Client: Which residue stands out at this site on phosphinothricin N-acetyltransferase?

Consultant: A loop phenylalanine, offering an aromatic surface right beside a negatively charged aspartate.

Client: The target sequence is: MTKIRPSTESDISAVTAIYAHHVLTGTGTFETTPPSESDMQGRRADVLSKGLPYLVAEVDGGVIGFAYCNWFKPRPAYRFSAEDSIYLAPNAHGKGLGKLLLIELMSQAERCGVRKLIAVIGDSANAGSIGVHTSCGYDKVGVISACGWKFDRWLDIVLMEKTIGAGSSTPPVDPVA

My starting antibody Fv is: VH: QVQLVQSGAEVKKPGSSVKVSCKASGGSIRRFGVSWVRQAPGQGLEWMGWIFPIRRATNYAQKFQGRVIITADESSNTAYMELNSLKSEDTAVYYCAKLELYRDGDSSYDSVFAFDIWGQGTMVTVSS VL: DIVLTQTPLSLPVSLGDQASISCRSSQSDPQIIGLFFYHWYLQKPGQSPKLLIYKDSNRASGVPDRFSGSGSGTDFTLKISRVEAEDLGVYFCSQQYLVFWTTFGAGTKLELK

Backbone model:
Amino acid sequence: MTKIRPSTESDISAVTAIYAHHVLTGTGTFETTPPSESDMQGRRADVLSKGLPYLVAEVDGGVIGFAYCNWFKPRPAYRFSAEDSIYLAPNAHGKGLGKLLLIELMSQAERCGVRKLIAVIGDSANAGSIGVHTSCGYDKVGVISACGWKFDRWLDIVLMEKTIGAGSSTPPVDPVA
Amino acid sequence: QVQLVQSGAEVKKPGSSVKVSCKASGGSIRRFGVSWVRQAPGQGLEWMGWIFPIRRATNYAQKFQGRVIITADESSNTAYMELNSLKSEDTAVYYCAKLELYRDGDSSYDSVFAFDIWGQGTMVTVSS
Amino acid sequence: DIVLTQTPLSLPVSLGDQASISCRSSQSDPQIIGLFFYHWYLQKPGQSPKLLIYKDSNRASGVPDRFSGSGSGTDFTLKISRVEAEDLGVYFCSQQYLVFWTTFGAGTKLELK
């Protein structure tokens, strides 16, 4: 049984393991040292403190992936524009879980007042991540070539975007101001 | 292909240390990583730890924490396993094995590690 | 501390028999159960182990199709549809936690009756 749901504190161990695997083996993150469980708890808390979604994919009771969004940059003018992040355990490929996670993330981000989602995809050979985002209606903005160094090679990033909600057609609502 | 050739058998006294080498050819230990597994006589396999130089990472089985040191010398394409404070229970054949990152399709999501290439083994005997 | 329990520990067969070896993990945490991969190795007398099955059910290069792996969660099975003389030896299951660590089962000796 596949379920996409909000994360809880008990999910952090699995989230940390999945992310650390991608740090050590893949180019979908440019981090090179796996964060600790405590670091990941802090990152989750930061997302939640902004009222933004942090989701897990659960198959037969086991966490097999996670997704979240956070301000595109850590500056208040970006509070309605968020970068998405999606990571799956290796055996989740080919089951549509990336798309399910991203669809739910887009829906929850819209309810949180987000007007634009941004994907920063490493590397340009990452057809899986590019394909998931394309299937969810993201448009490719461009490629920044050779901007990362990992595994003894230069890596690109692919920028993609999706306008959600009312987009730029209305002013956003600032619940704090 | 990749081949792993280990150093020769050793006889050690309790309390001493042993350092087993594992020289790779046909590929780089920086890129594929090396795992160490031992087998006591008549017994099963016991994972000890690995080194993965390109990822600047090592990991040790809890049982061997504090006693085992796994290193790599990329210039000689050789990995080493040093086991300290030897006991008679450490008598075993010590294997090195290549870590293999298996990928499926155009994604890293199906990548897993399995030990596809093994060294010939090094008998370490600990006796008084 | 994860334990892999293989059953049986000794499996006497006649050539041509079907053989089945079970591997059960003590890891029961539902949160991380999907983060483990199971491999199978064969060690023939006097030889290093050799990879047979990786990632639950995939045969390694050169492994005949009479070998198959299956299972889910904490319960995995290796089957040999028709045992041949070259299949005799000790079979080990292993559990790989992503990139991090490996646990081996105690082994199953496949031997002639």

Consultant: Nothing here has been made or assayed, so all structures and binding effects are predictions. H: and L: mark the antibody's heavy and light chains, each numbered sequentially; unprefixed residues are the target's. Each candidate is compared with the parent, the best design so far.

Client: What does H:I54R do?

Consultant: The modelled interaction gets much weaker. In CDR-H2, H:Ile54 rests against Phe151 and Asp152. Arginine might seem suited to that aspartate, but this candidate has no reliable placement, leaving the cause unclear.

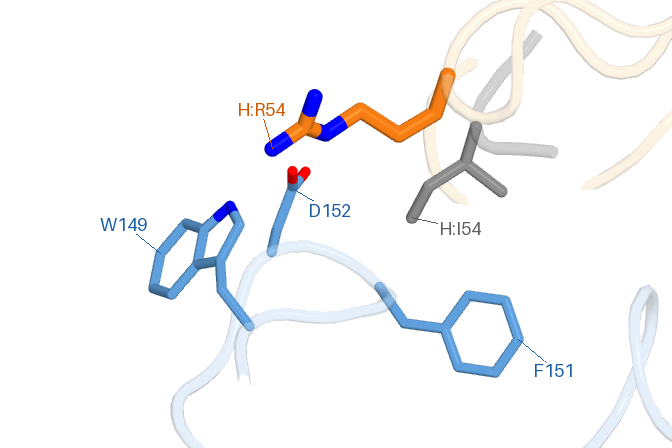
H:I54R overlaid on the parent's pose near Trp149, Phe151 and Asp152, with the old side chain gray, the new orange and target residues blue. Dashes in these pictures mark polar contacts in a single prediction; the text follows the consensus of the predictions, so the two can differ.

Client: And L:V99L?

Consultant: It greatly weakens the modelled interaction. L:Val99 in CDR-L3 nestles against His21, Leu24 and Thr25, its backbone hydrogen-bonding to His21. Leucine yields no dependable pose; perhaps its extra length crowds the helix.

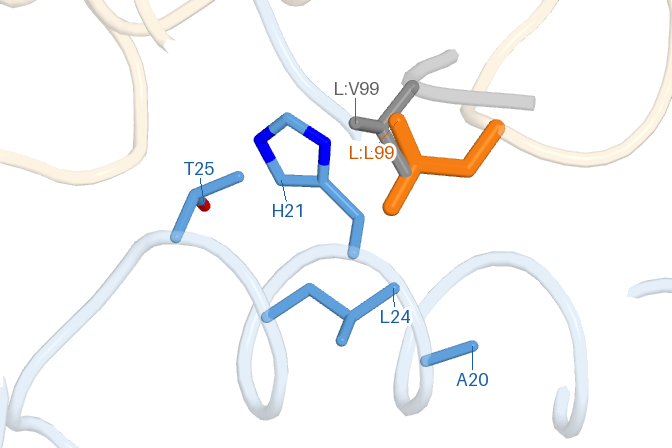
L:V99L beside Ala20, His21, Leu24 and Thr25.

Client: How about L:L35D?

Consultant: The modelled interaction is far weaker, with no convincing pose. L:Leu35 in CDR-L1 covers Ala14 and Ile18, and burying a charge against those nonpolar side chains is probably costly.

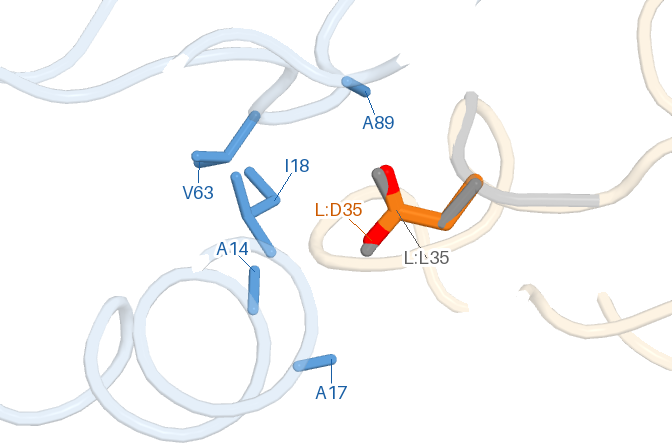
L:L35D overlaid on the parent's pose near Ala14, Ala17, Ile18, Val63 and Ala89.

Client: What about L:V99Y?

Consultant: Again the modelled interaction weakens sharply. No trustworthy arrangement replaces valine's fit against His21, Leu24 and Thr25. Together with leucine, this suggests little room for larger side chains.

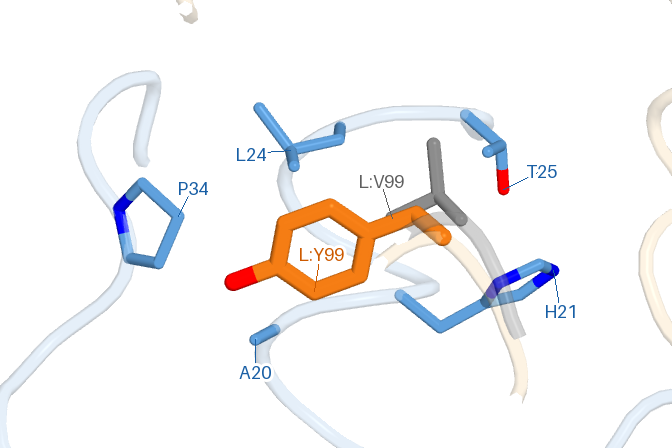
L:V99Y with Ala20, His21, Leu24, Thr25 and Pro34.

Client: Suppose we combine H:R55P, L:I33V and L:K55R?

Consultant: That gives a much weaker modelled interaction. H:Arg55 lies against Leu24 and Phe151 and hydrogen-bonds to the Leu24 backbone; proline, unable to donate that bond, meets Thr32 and Thr33 instead. L:Val33 loses isoleucine's faint touch on Gly62, and L:Arg55 only grazes Asn91, as lysine does. Elsewhere, L:Phe36 gains a backbone bond to Asn91, but contacts with Phe151, Val63 and Ala14 disappear. No single mutation can be blamed.

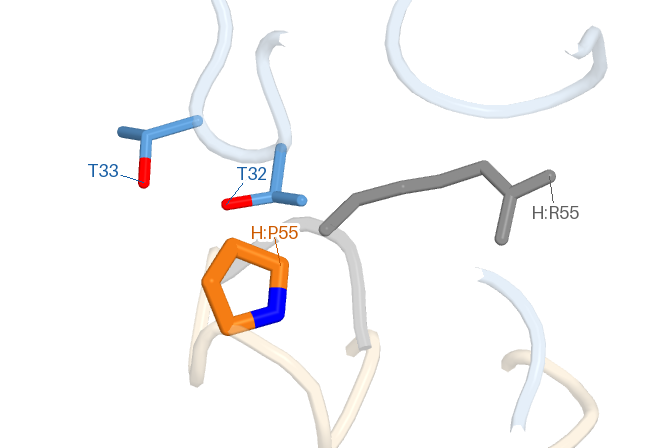
H:R55P near Thr32 and Thr33, with the parent overlaid on the new pose.

Client: And L:L35R?

Consultant: The modelled interaction becomes far weaker, and the pose is uncertain. Either charge now fares poorly in place of leucine, suggesting that Ala14 and Ile18 need a hydrophobic partner.

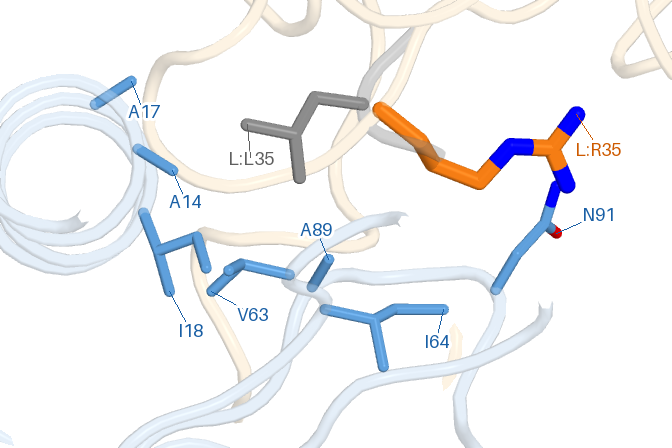
L:L35R overlaid on the parent's pose among Ala14, Ala17, Ile18, Val63, Ile64, Ala89 and Asn91.

Client: What happens with H:I54M?

Consultant: The modelled interaction weakens. Methionine meets Phe151 and Asp152 just as isoleucine does, so the contacts don't explain the drop.

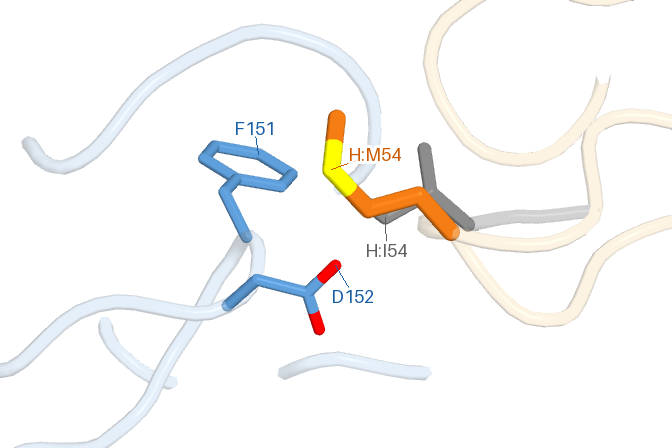
H:I54M beside Phe151 and Asp152.

Client: How does L:G34A fare?

Consultant: It strengthens the modelled interaction and becomes the parent. Glycine has no stable contact, whereas alanine sits against Gly62 and makes a backbone hydrogen bond to Asn91. Its methyl group may fill a gap and restrain CDR-L1. Nearby, L:Gln31 settles against Ala14 and Gly62 and bonds to Val63 through its side chain instead of its backbone. L:Pro30 loses its bond to Gly62, and L:Ile32 leaves Ala14.

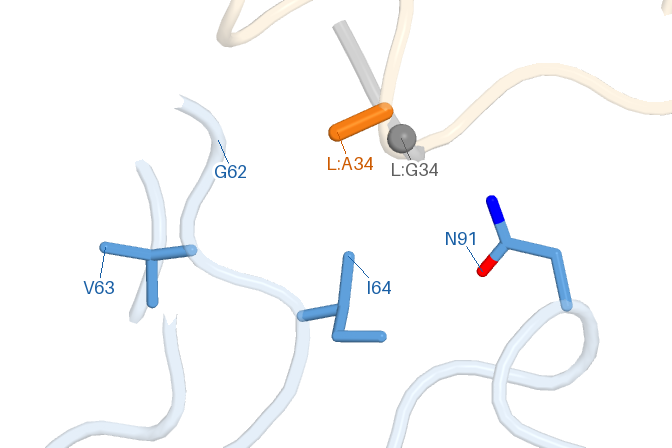
L:G34A with Gly62, Val63, Ile64 and Asn91.

Client: What about H:R103A?

Consultant: The modelled interaction is essentially unchanged, so the parent stays. This CDR-H3 arginine only brushes Thr25 in the parent, and alanine has no lasting contact, so apparently little is lost.

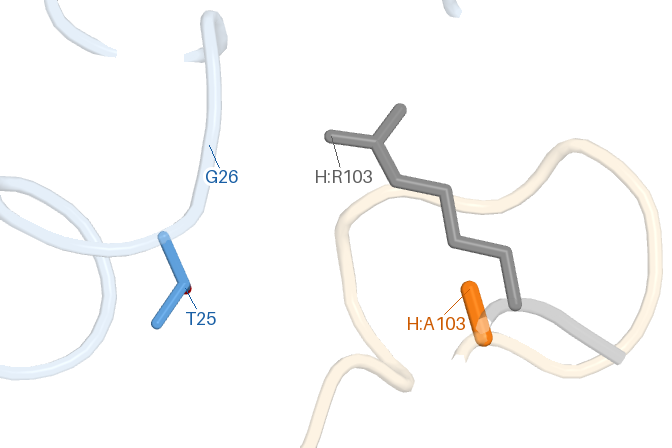
H:R103A near Thr25 and Gly26.

Client: And H:I54R, H:R55H and L:Q31K together?

Consultant: The modelled interaction gets stronger, and all three carry forward. H:Arg54 keeps the Phe151 contact and forms a salt bridge with Asp152. H:His55 still covers Leu24 and Phe151, exchanging the Leu24 hydrogen bond for one to the Thr32 backbone and another from its own backbone to Thr33. L:Lys31 gives up glutamine's hold on Ala14 and Val63, merely skimming Ser10, Gly61 and Gly62. The pose shifts, bringing H:Phe52 onto Leu24 and taking L:Leu98 off His21.

Since H:I54R alone does badly, context evidently matters. Replacing the neighboring arginine may relieve charge crowding, but the credit belongs to the combination.

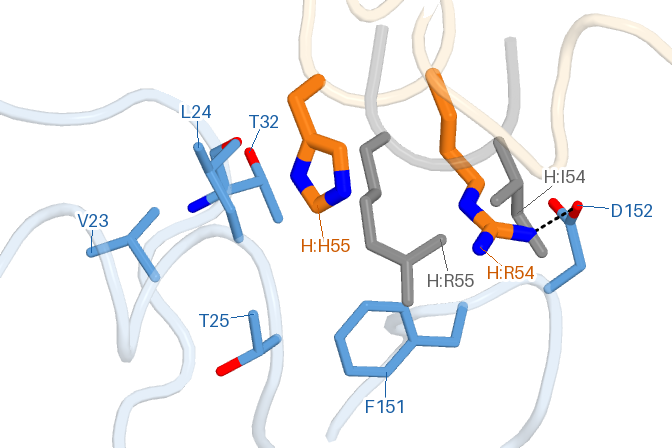
H:R55H and H:I54R with Val23, Leu24, Thr25, Thr32, Phe151 and Asp152.

Client: What does H:H55Q do?

Consultant: It makes the modelled interaction weaker. Glutamine retains Leu24 and the backbone bond to Thr33, but loses Phe151 and touches Thr32 without a hydrogen bond. Histidine's flat, polar ring seems better at bridging both surfaces.

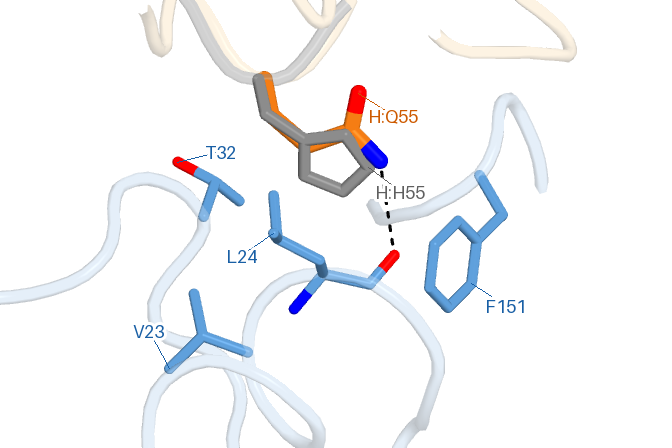
H:H55Q among Val23, Leu24, Thr32 and Phe151.

Client: And H:A57V?

Consultant: A weaker modelled interaction results. Both side chains lean on Pro34 from CDR-H2. Valine's branching might fit awkwardly, though the contacts show no cause.

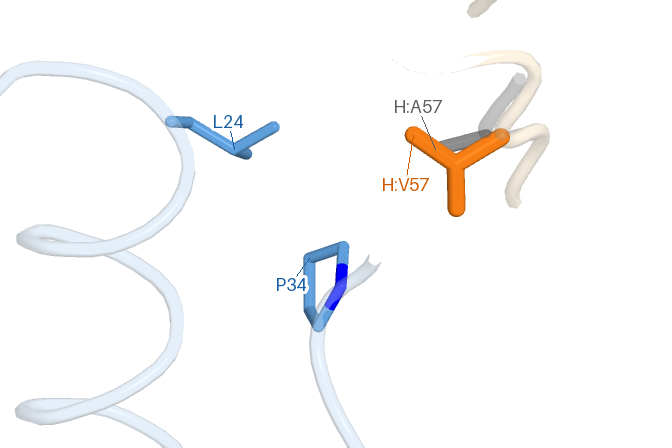
H:A57V beside Leu24 and Pro34.

Client: How about L:T102I?

Consultant: The modelled interaction strengthens, making this the parent. Neither threonine nor isoleucine at this CDR-L3 position holds a target contact, so the effect is presumably indirect, perhaps through loop packing. H:Phe113 gains Leu24 and L:Leu35 gains Ile64, while L:Val99 leaves Leu24 and H:Ser111 loses its hydrogen bond to His21.

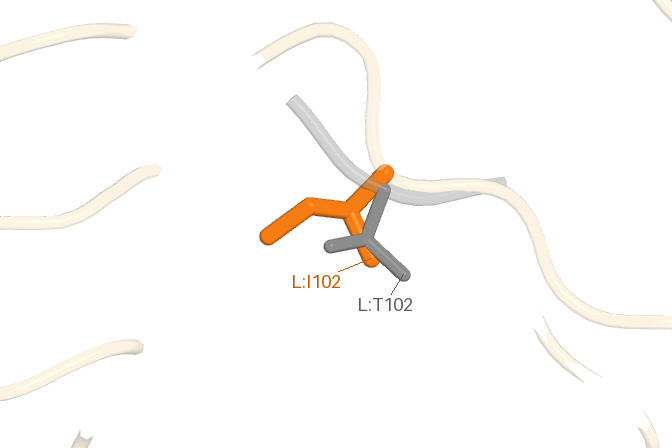
L:T102I, with no target residue near enough to draw.

Client: What if we combine H:H55P, H:Y109D and L:P30L?

Consultant: The modelled interaction gets much weaker. H:Pro55 touches Leu24 and Thr32 but lacks histidine's hydrogen bonds and Phe151 contact. H:Asp109 bonds to His22, where tyrosine only grazes Pro90 and Gly128. L:Leu30 loosens proline's contact with Gly61. Other hydrogen bonds appear, to His93, His21 and Ser10, yet H:Arg54 leaves Phe151, H:Ala57 leaves Pro34 and H:Phe113 leaves Leu24. The lost packing plausibly outweighs the new bonds, although the mutations can't be judged separately.

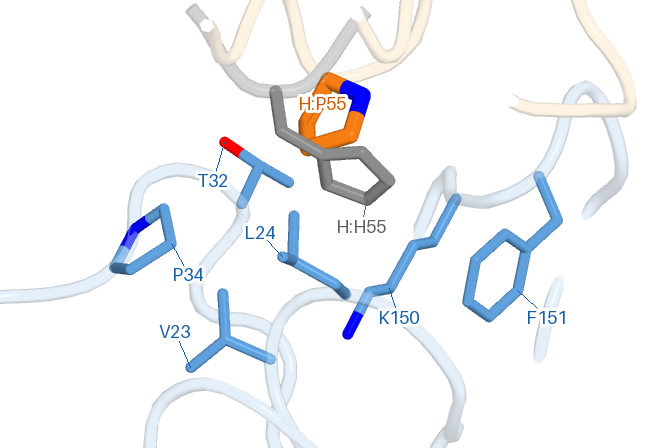
H:H55P with Val23, Leu24, Thr32, Pro34, Lys150 and Phe151.

Client: And H:D110E?

Consultant: The modelled interaction stays about level, and the parent is kept. Aspartate in CDR-H3 scarcely reaches Pro90 and His93; the longer glutamate lies against His93 and hydrogen-bonds to it. The cost of shedding water may cancel that gain.

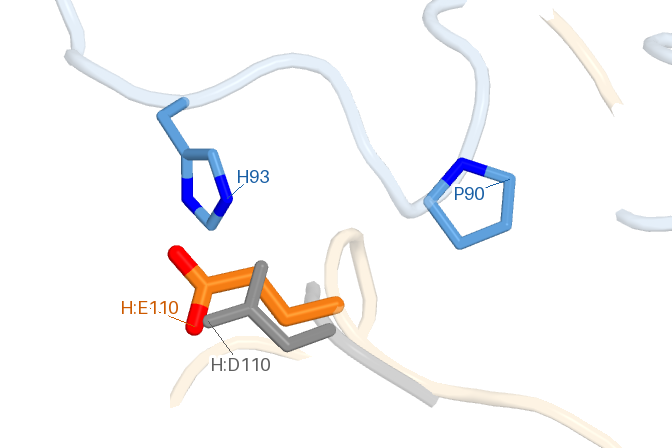
H:D110E near Pro90 and His93.

Client: Which design is best overall?

Consultant: The one carrying H:I54R, H:R55H, L:Q31K, L:G34A and L:T102I. Its modelled interaction is much stronger than the starting design's, and its interface is confidently predicted. Its sequence is: VH: QVQLVQSGAEVKKPGSSVKVSCKASGGSIRRFGVSWVRQAPGQGLEWMGWIFPRHRATNYAQKFQGRVIITADESSNTAYMELNSLKSEDTAVYYCAKLELYRDGDSSYDSVFAFDIWGQGTMVTVSS VL: DIVLTQTPLSLPVSLGDQASISCRSSQSDPKIIALFFYHWYLQKPGQSPKLLIYKDSNRASGVPDRFSGSGSGTDFTLKISRVEAEDLGVYFCSQQYLVFWITFGAGTKLELK

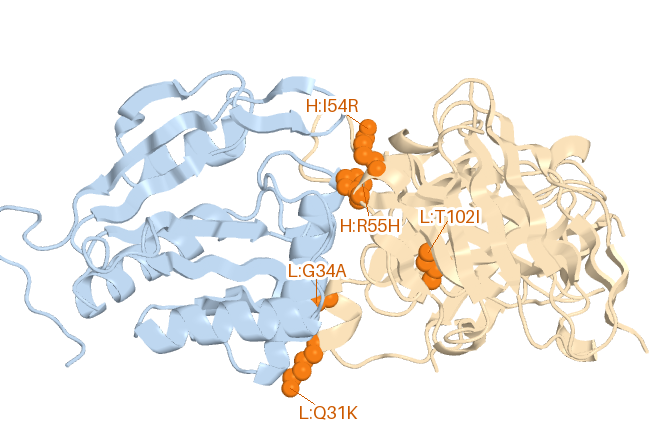
The whole final complex, target pale blue and binder pale orange, with side chains differing from the start as orange spheres.

Client: So what does this target want from a binder?

Consultant: The predictions favor hydrophobic cover along the helix: L:Leu35 on Ala14, Ile18 and neighboring Ile64; L:Tyr97, L:Leu98 and L:Phe100 around Ala17; and H:Phe52, H:Leu101 and H:Phe113 over Leu24 and Thr25. L:Phe37 covers Pro90 and Asn91.

At Phe151 and Asp152, they favor H:Arg54 accompanied by the ring of H:His55, with H:Arg30 also pairing with the aspartate. Small side chains suit L:Ala34 against Gly62 and H:Ala57 against Pro34, while hydrophobic L:Ile102 seems to help from behind the interface.

They disfavor charge in place of L:Leu35, enlarging L:Val99, glutamine for H:His55, and adding H:Arg54 alone beside H:Arg55. Proline at that latter position is suspect, though seen only in combinations. Extra hydrogen bonds at the edge appear to offer little, especially when packing on Leu24 and Phe151 is lost.